User: The target is a DUF2695 domain-containing protein from Gammaproteobacteria.

Target sequence: MASKEEKRRRAALVQAIVAEDTKKAIEEMPISLVHLGQLFDHLDEQVENGCDHTPRITTAFLTSNNLSHDSILPWLQEQGGFCDCEILANVEEIWESEISKNT

Starting binder: SEELRIIMLDLFRKVEPAISPEVLATMEKAESGEITLSDAEMRFYITYLYRVLMRMENPGELERQRERRRERRRGGLNNQ

Predicted structure:
Amino acid sequence: MASKEEKRRRAALVQAIVAEDTKKAIEEMPISLVHLGQLFDHLDEQVENGCDHTPRITTAFLTSNNLSHDSILPWLQEQGGFCDCEILANVEEIWESEISKNT
Amino acid sequence: SEELRIIMLDLFRKVEPAISPEVLATMEKAESGEITLSDAEMRFYITYLYRVLMRMENPGELERQRERRRERRRGGLNNQ
């Protein structure tokens, strides 16, 4: 088992990795903050019916709004959004962080 | 590197029931040695798994955000 000092160092490394990945995600965002917020509202309603661990609901949203699947779905996956519930959980945090910075 | 792999797999074991089937399959293959992830890939999975762990450790925060959105939608029906 790892020592307390080793666990703290690993936790710090993890946090540095996460911070860098979040910064990159914001710089490369291929969808407007408006559309992303609309997606979250849509997911919040539809995920109540259950998540099948695919991005089915998100994909339908992109189609309905004539948004690029080829750029947006990979970006969501890069943020850890492999399914509708993960998109809502992981990507909304990034969106909220970006909105807060620009007050 | 081996340190990134240790960290990634430690996170995986903590969050296993809460991740998507695609990520679960990838982590199982990496654990067994069926695949070898690059350092970039391991950094990606570390970020993903850490975020899942934080949600598990802070279960009320995401739900409060969802409740606020629901209330705004219902209030919006009476707006304008």
């Amino acid at each position: 088992m790892a020592s307390k000092e080793e666990k703290r160092r690993r936790a710090a490394l993890v946090q540095a990795i996460v911070a860098e990945d979040t910064k990159k995600a914001i710089e490369e965002m291929p969808i407007s903050l408006v559309h992303l917020g609309q997606l979250f509202d849509h997911l919040d309603e539809q995920v109540e019916n259950g998540c099948d661990h695919t991005p089915r609901i998100t994909t339908a949203f992109l189609t309905s709004n004539n948004l690029s699947h080829d750029s947006i779905l990979p970006w969501l996956q890069e943020q850890g959004g492999f399914c509708d519930c993960e998109i809502l959980a992981n990507v909304e945090e990034i969106w909220e962080s970006e909105i807060s910075k620009n007050t | 590197s081996e340190e990134l792999r240790i960290i990634m797999l430690d996170l995986f074991r903590k969050v296993e029931p809460a991740i998507s089937p695609e990520v679960l399959a990838t982590m199982e293959k990496a654990e067994s040695g069926e695949i070898t992830l690059s350092d970039a890939e391991m950094r990606f999975y570390i970020t993903y798994l850490y975020r899942v762990l934080m949600r598990m450790e802070n279960p009320g925060e995401l739900e409060r955000q969802r409740e606020r959105r629901r209330e705004r939608r219902r209030g919006g029906l009476n707006n304008q």

All structures and binding outcomes here are computed, not measured.

What does p.Pro21Glu + p.Val52Ala + p.Leu62Phe do to the binder?

Model: It is predicted to be tolerated, and the starting design remains the baseline. Binder loop position 21 loses contact with target His53, and position 62 in helix 4 leaves target Ala89, so both contacts appear dispensable. Neither side chain at binder position 52 engages the target.

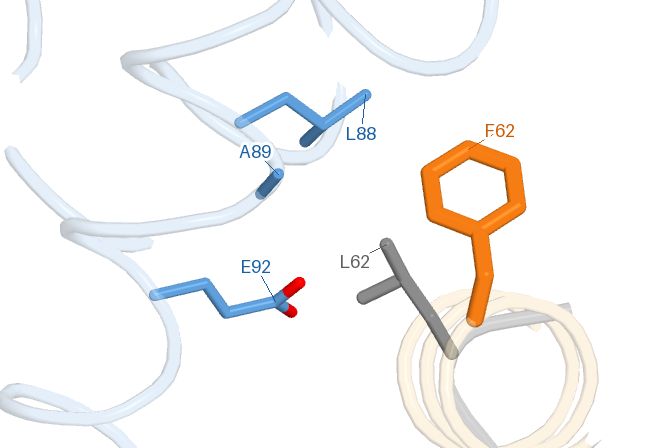
p.Leu62Phe near target Leu88, Ala89 and Glu92, with the old side chain gray, the new orange and target residues blue. Dashes in these pictures mark polar contacts in a single prediction; only those that persist from model to model count as bonds in the text.

User: What about p.Glu16Arg + p.Glu22Gln + p.Ala25Pro?

Model: Predicted affinity is higher, making this the baseline. The binder's loop residue Glu22 only grazes target Phe82, whereas Gln22 rests against it and hydrogen-bonds to the target's His53 backbone. A neutral amide may suit that aromatic neighbour better, although the other two substitutions, without lasting contacts, could contribute.

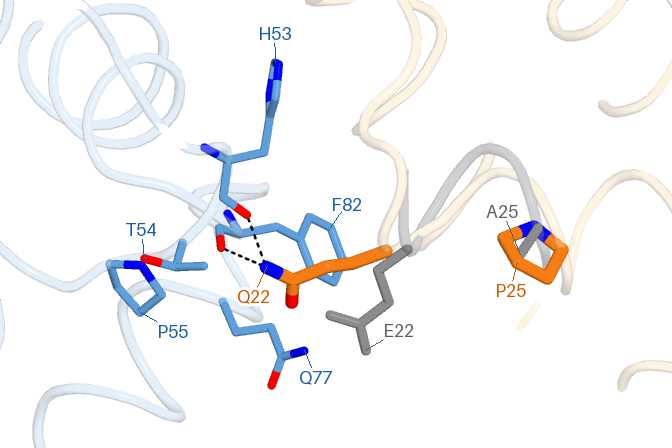
p.Glu22Gln + p.Ala25Pro near target His53, Gln77 and Phe82.

User: And p.Arg43Gln + p.Thr47Tyr + p.Arg69His?

Model: This design ranks lower. In binder helix 4, His69 lacks arginine's salt bridges to target Asp44 and Glu92, a plausible cost. In helix 3, position 47 switches its hydrogen bond from target Asp21 to Gln79, while position 43 still touches target Ile17.

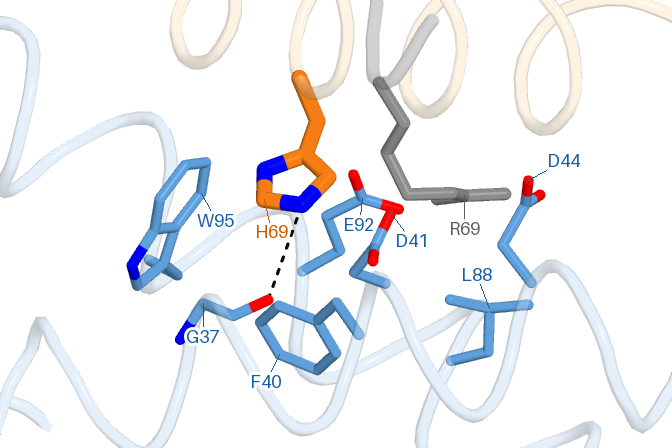
p.Arg69His among target Phe40, Asp44, Glu92 and Trp95.

User: How does p.Pro17Thr + p.Thr26Val fare?

Model: Predicted affinity is essentially unchanged, so the baseline stays. These binder positions, in a loop and helix 2, make no lasting target contact before or after.

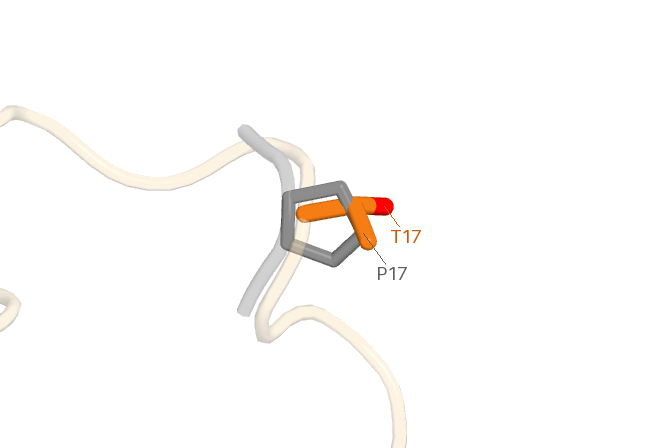
p.Pro17Thr, with no target residue nearby.

User: What happens with p.Tyr48Glu + p.Arg66Met + p.Arg68Gln + p.Arg69Tyr?

Model: It is predicted to be severely damaging, and the binder cannot be placed reliably. In the baseline, the three helix 4 arginines pair with target Asp44, Glu92 and Glu96, and binder Tyr48 hydrogen-bonds to target Glu86. Removing positive charges while adding a negative one probably suits this acidic surface poorly.

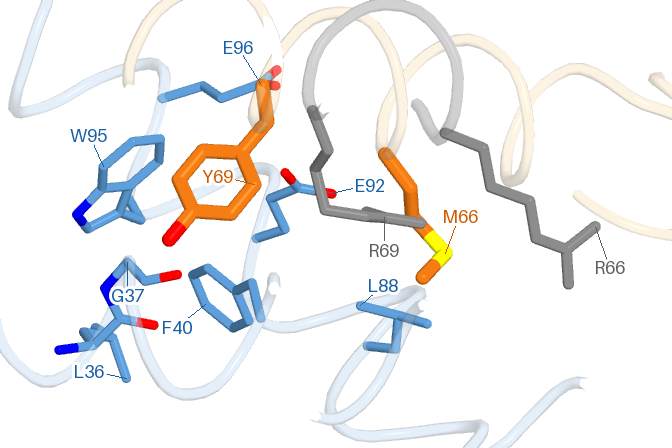
p.Arg66Met + p.Arg69Tyr overlaid on the baseline pose, near target Phe40, Leu88 and Glu92.

User: And p.Leu4Met + p.Ile46Met + p.Arg51Tyr?

Model: The modelled interaction gets weaker. In binder helix 3, Tyr51 touches target Val18 and Asn90 but lacks arginine's hydrogen bonds to target Thr22 and the Gln79 backbone. Binder Met46 keeps target Ile17 but loses Val14, and position 4 loses its faint contacts. Any of these losses could matter.

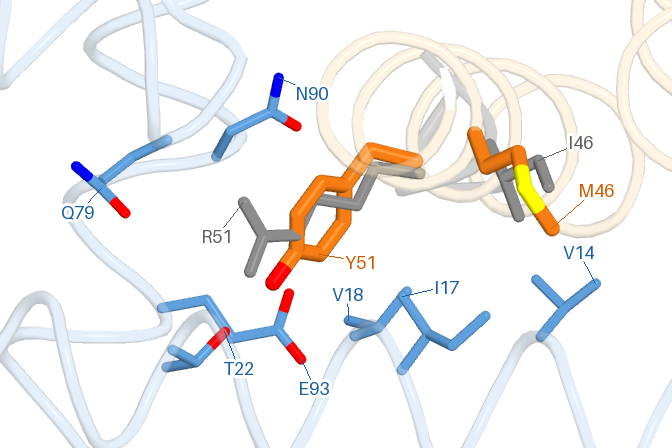
p.Ile46Met + p.Arg51Tyr near target Val14, Ile17, Thr22 and Gln79.

User: What about p.Arg43Lys + p.Thr47Met + p.Arg51Asn + p.Arg72Phe?

Model: This is predicted to bind more weakly. Binder positions 47 and 51 give up hydrogen bonds to target Asp21, Thr22 and Gln79, while position 43 keeps target Ile17. In helix 4, position 72 trades its salt bridge with target Glu92 for contact with Ile99. The added nonpolar contact apparently cannot replace the polar links.

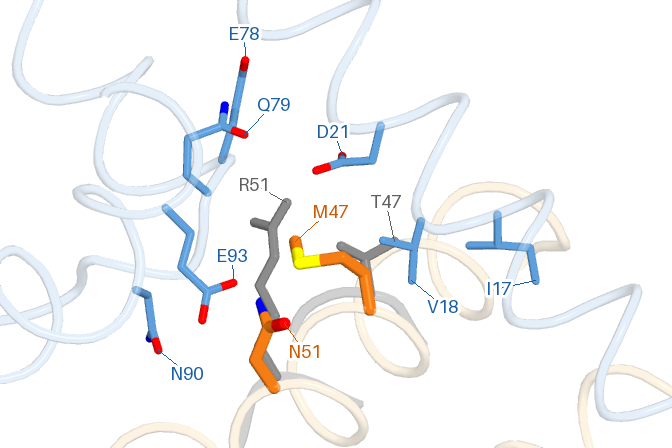
p.Thr47Met + p.Arg51Asn near target Asp21, Gln79 and Asn90.

User: How does p.Ile46Leu + p.Arg68Pro compare?

Model: It ranks lower. Binder Leu46 preserves the contacts with target Val14 and Ile17, but position 68 loses its salt bridge to target Glu96. Proline may also distort helix 4, since it cannot donate a backbone hydrogen bond.

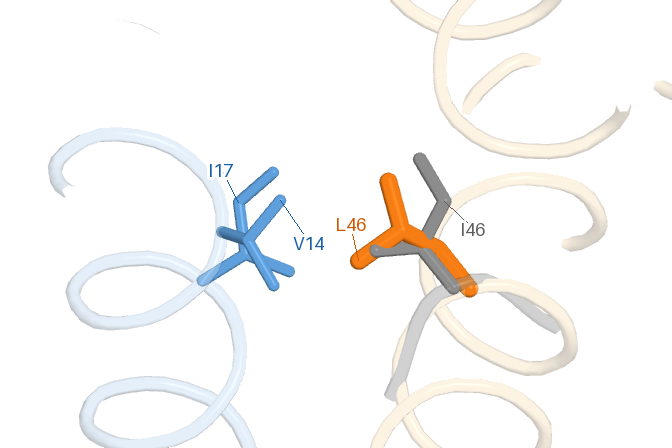
p.Ile46Leu beside target Val14 and Ile17.

User: And p.Glu3Lys + p.Arg43Val + p.Arg68Ala?

Model: Predicted affinity is lower. In binder helix 1, Lys3 touches target Leu13 instead of pairing with Arg9. Binder Ala68 no longer reaches target Glu96, while binder Val43 retains target Ile17. Losing two charge pairs is a likely explanation.

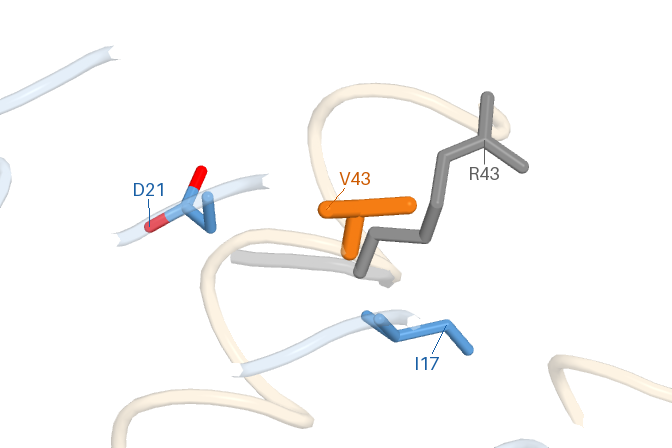
p.Arg43Val beside target Ile17 and Asp21.

User: What does p.Leu4Phe + p.Ile46Thr + p.Arg72Phe do?

Model: The combination is predicted to be damaging. Binder Phe4 settles against target Ile17, but the smaller, polar Thr46 in helix 3 loses that residue. Binder Phe72 again contacts target Trp95 and Ile99 without bridging to Glu92. Extra aromatic contact seems insufficient compensation.

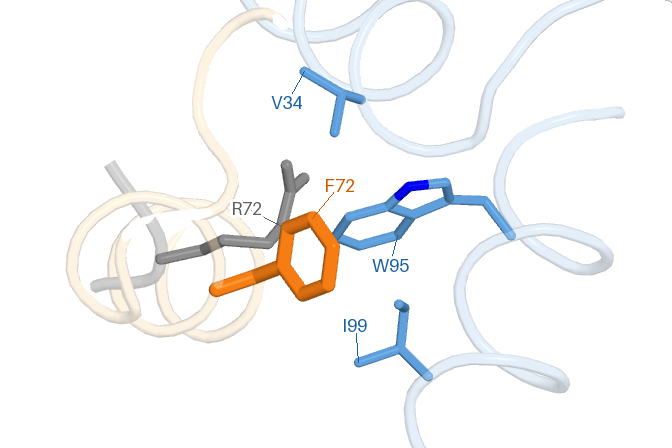
p.Arg72Phe near target Trp95 and Ile99, with the old binder overlaid on the new pose.

User: And p.Leu4Gly + p.Ile7Met + p.Arg51Asn?

Model: The modelled interaction gets much weaker, and the binder changes position. Its Met7 still meets target Arg10 and Leu13, but position 51 loses its hydrogen bonds, and positions 46 and 47 lose contacts with target Val14, Ile17 and Val18. Binder Gly4 makes no steady contact and may loosen helix 1.

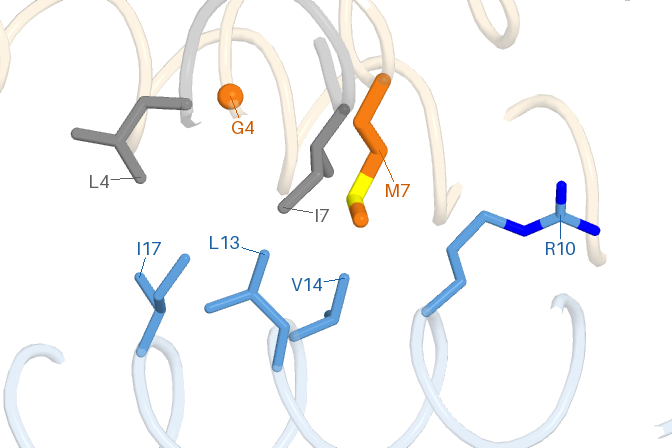
p.Leu4Gly + p.Ile7Met near target Arg10, Leu13 and Ile17.

User: What about p.Glu3Arg + p.Ile7Leu + p.Tyr50Lys + p.Arg66Glu?

Model: It ranks far lower, with no dependable bound arrangement. Judging from the baseline, binder Arg3 would face target Arg9 and binder Glu66 would face target Asp44, probably turning attraction into repulsion. Binder Lys50 would bring charge to the target's nonpolar Val14 and Val18.

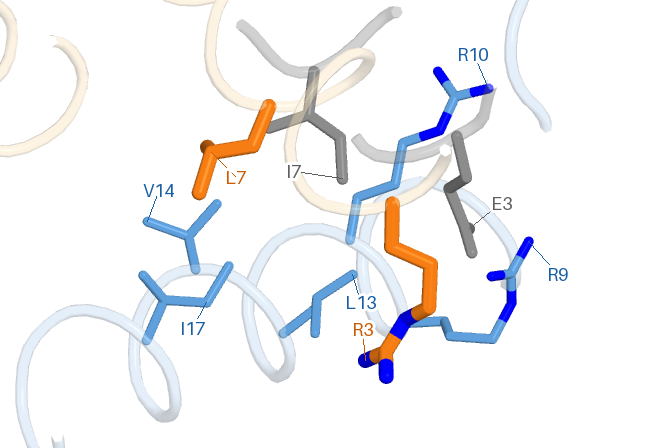
p.Glu3Arg + p.Ile7Leu overlaid on the baseline pose, near target Arg9, Arg10 and Leu13.

User: How does p.Ile6Met + p.Phe44Ile + p.Arg68Met + p.Arg72His fare?

Model: It is predicted to bind more weakly. Position 44 in binder helix 3 loses target Phe82, and positions 68 and 72 lose salt bridges to target Glu96 and Glu92. Position 6 still just brushes target Arg10. Both the aromatic and the charged losses may count.

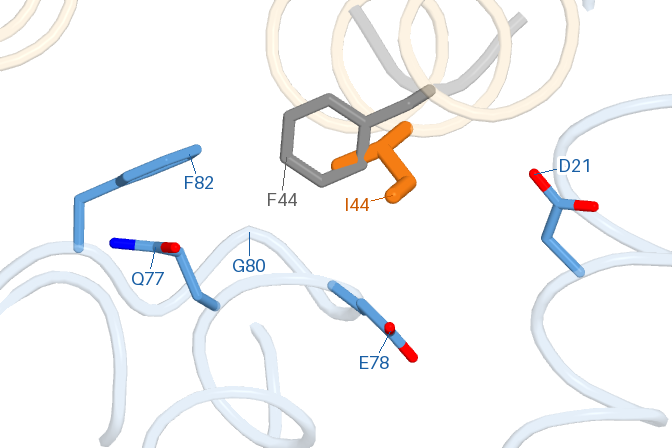
p.Phe44Ile near target Glu78, Gly80 and Phe82.

User: And p.Glu61Ala + p.Glu63Arg?

Model: This pair is predicted to be advantageous and joins the baseline. Neither helix 4 position engages the target before or after, but binder Gln65 gains hydrogen bonds to target Glu92 and the Leu88 backbone, and binder Arg72 now leans on target Glu96. A more positive helix may better complement this acidic surface.

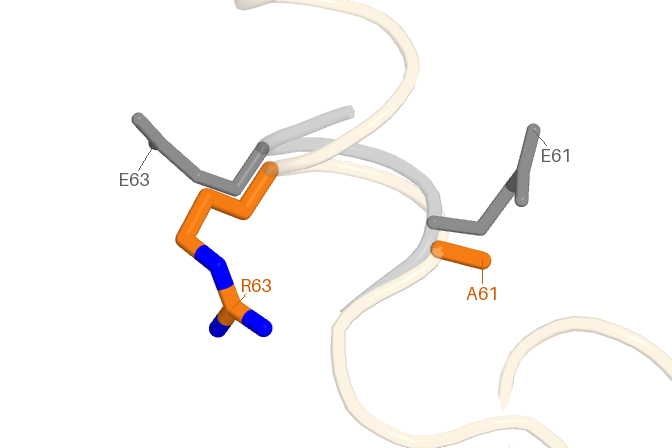
p.Glu61Ala + p.Glu63Arg, with no target residue nearby.

User: What happens with p.Ser20Leu + p.Tyr48Arg + p.Arg69Lys + p.Arg72Lys?

Model: Predicted affinity is much lower, and the binder sits differently. Its position 48 loses the hydrogen bond to target Glu86, which loop position 20 still only skims. Binder Lys69 pairs with target Glu96 instead of Asp44 and Glu92, and binder Lys72 disengages. Charge alone may not replace arginine's broad, flat head group, though the lysines are not tested separately.

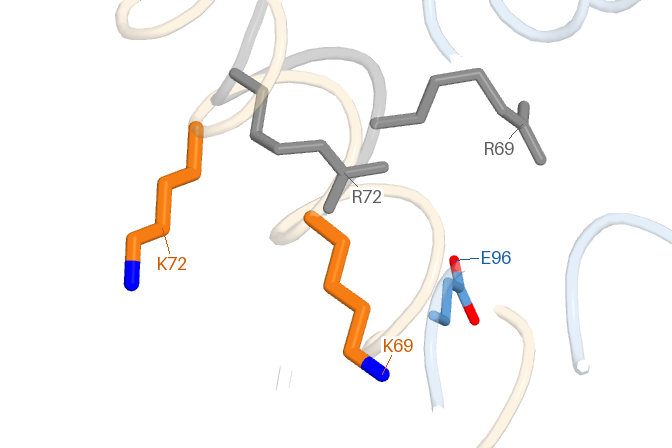
p.Arg69Lys + p.Arg72Lys near target Glu96, with the old binder overlaid on the new pose.

User: And p.Glu2Arg + p.Pro17Thr + p.Glu34Ala + p.Val52Ala?

Model: The modelled interaction gets stronger, and this becomes the baseline. Contacts do not explain it, as none of these positions holds the target before or after. The substitutions at 17 and 52 also appear in tolerated designs, so the charge changes at 2 in helix 1 and 34 in a loop may be responsible.

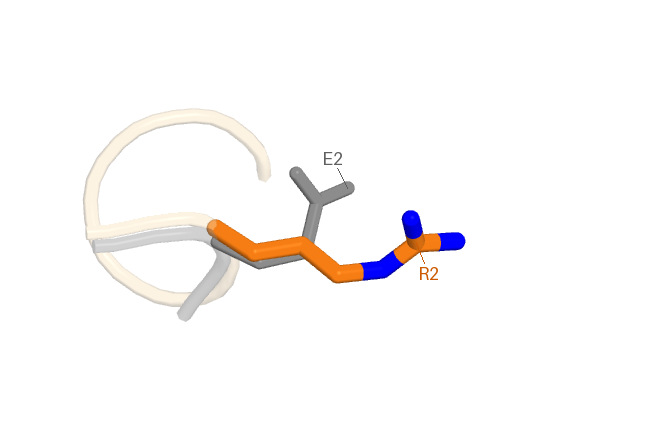
p.Glu2Arg, with no target residue nearby.

User: Which design is best overall?

Model: That last one, which ranks far higher than the start. It carries p.Glu2Arg + p.Glu16Arg + p.Pro17Thr + p.Glu22Gln + p.Ala25Pro + p.Glu34Ala + p.Val52Ala + p.Glu61Ala + p.Glu63Arg.

Final binder: SRELRIIMLDLFRKVRTAISPQVLPTMEKAESGAITLSDAEMRFYITYLYRALMRMENPGALRRQRERRRERRRGGLNNQ

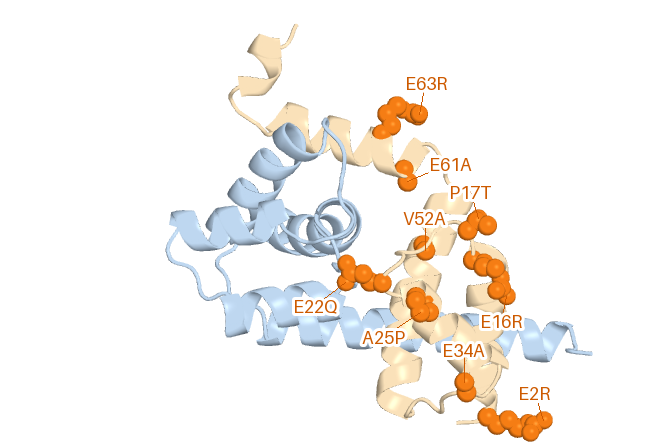
The final complex, target pale blue and binder pale orange, with side chains that differ from the start as orange spheres.

User: What does this target want from a binder?

Model: Substitutions come in groups here, so individual roles are inferred. The predictions favor arginines at binder positions 68, 69 and 72, facing target Asp44, Glu92 and Glu96, but an acid at position 3, facing target Arg9 and Arg10.

They favor hydrophobic side chains, the binder's Ile7, Ile46 and Tyr50, along target Leu13, Val14, Ile17 and Val18. Around target Phe82, they favor the binder's aromatic Phe44 and Tyr48 and neutral Gln22. Binder Thr47, Tyr48 and Arg51 supply hydrogen bonds to target Asp21, Glu86 and Thr22, respectively.

Every higher-ranking design replaces glutamates outside the main contacts and adds an arginine. The predictions disfavor reversing paired charges, trading polar links for bulk, and possibly placing glycine or proline within interface helices.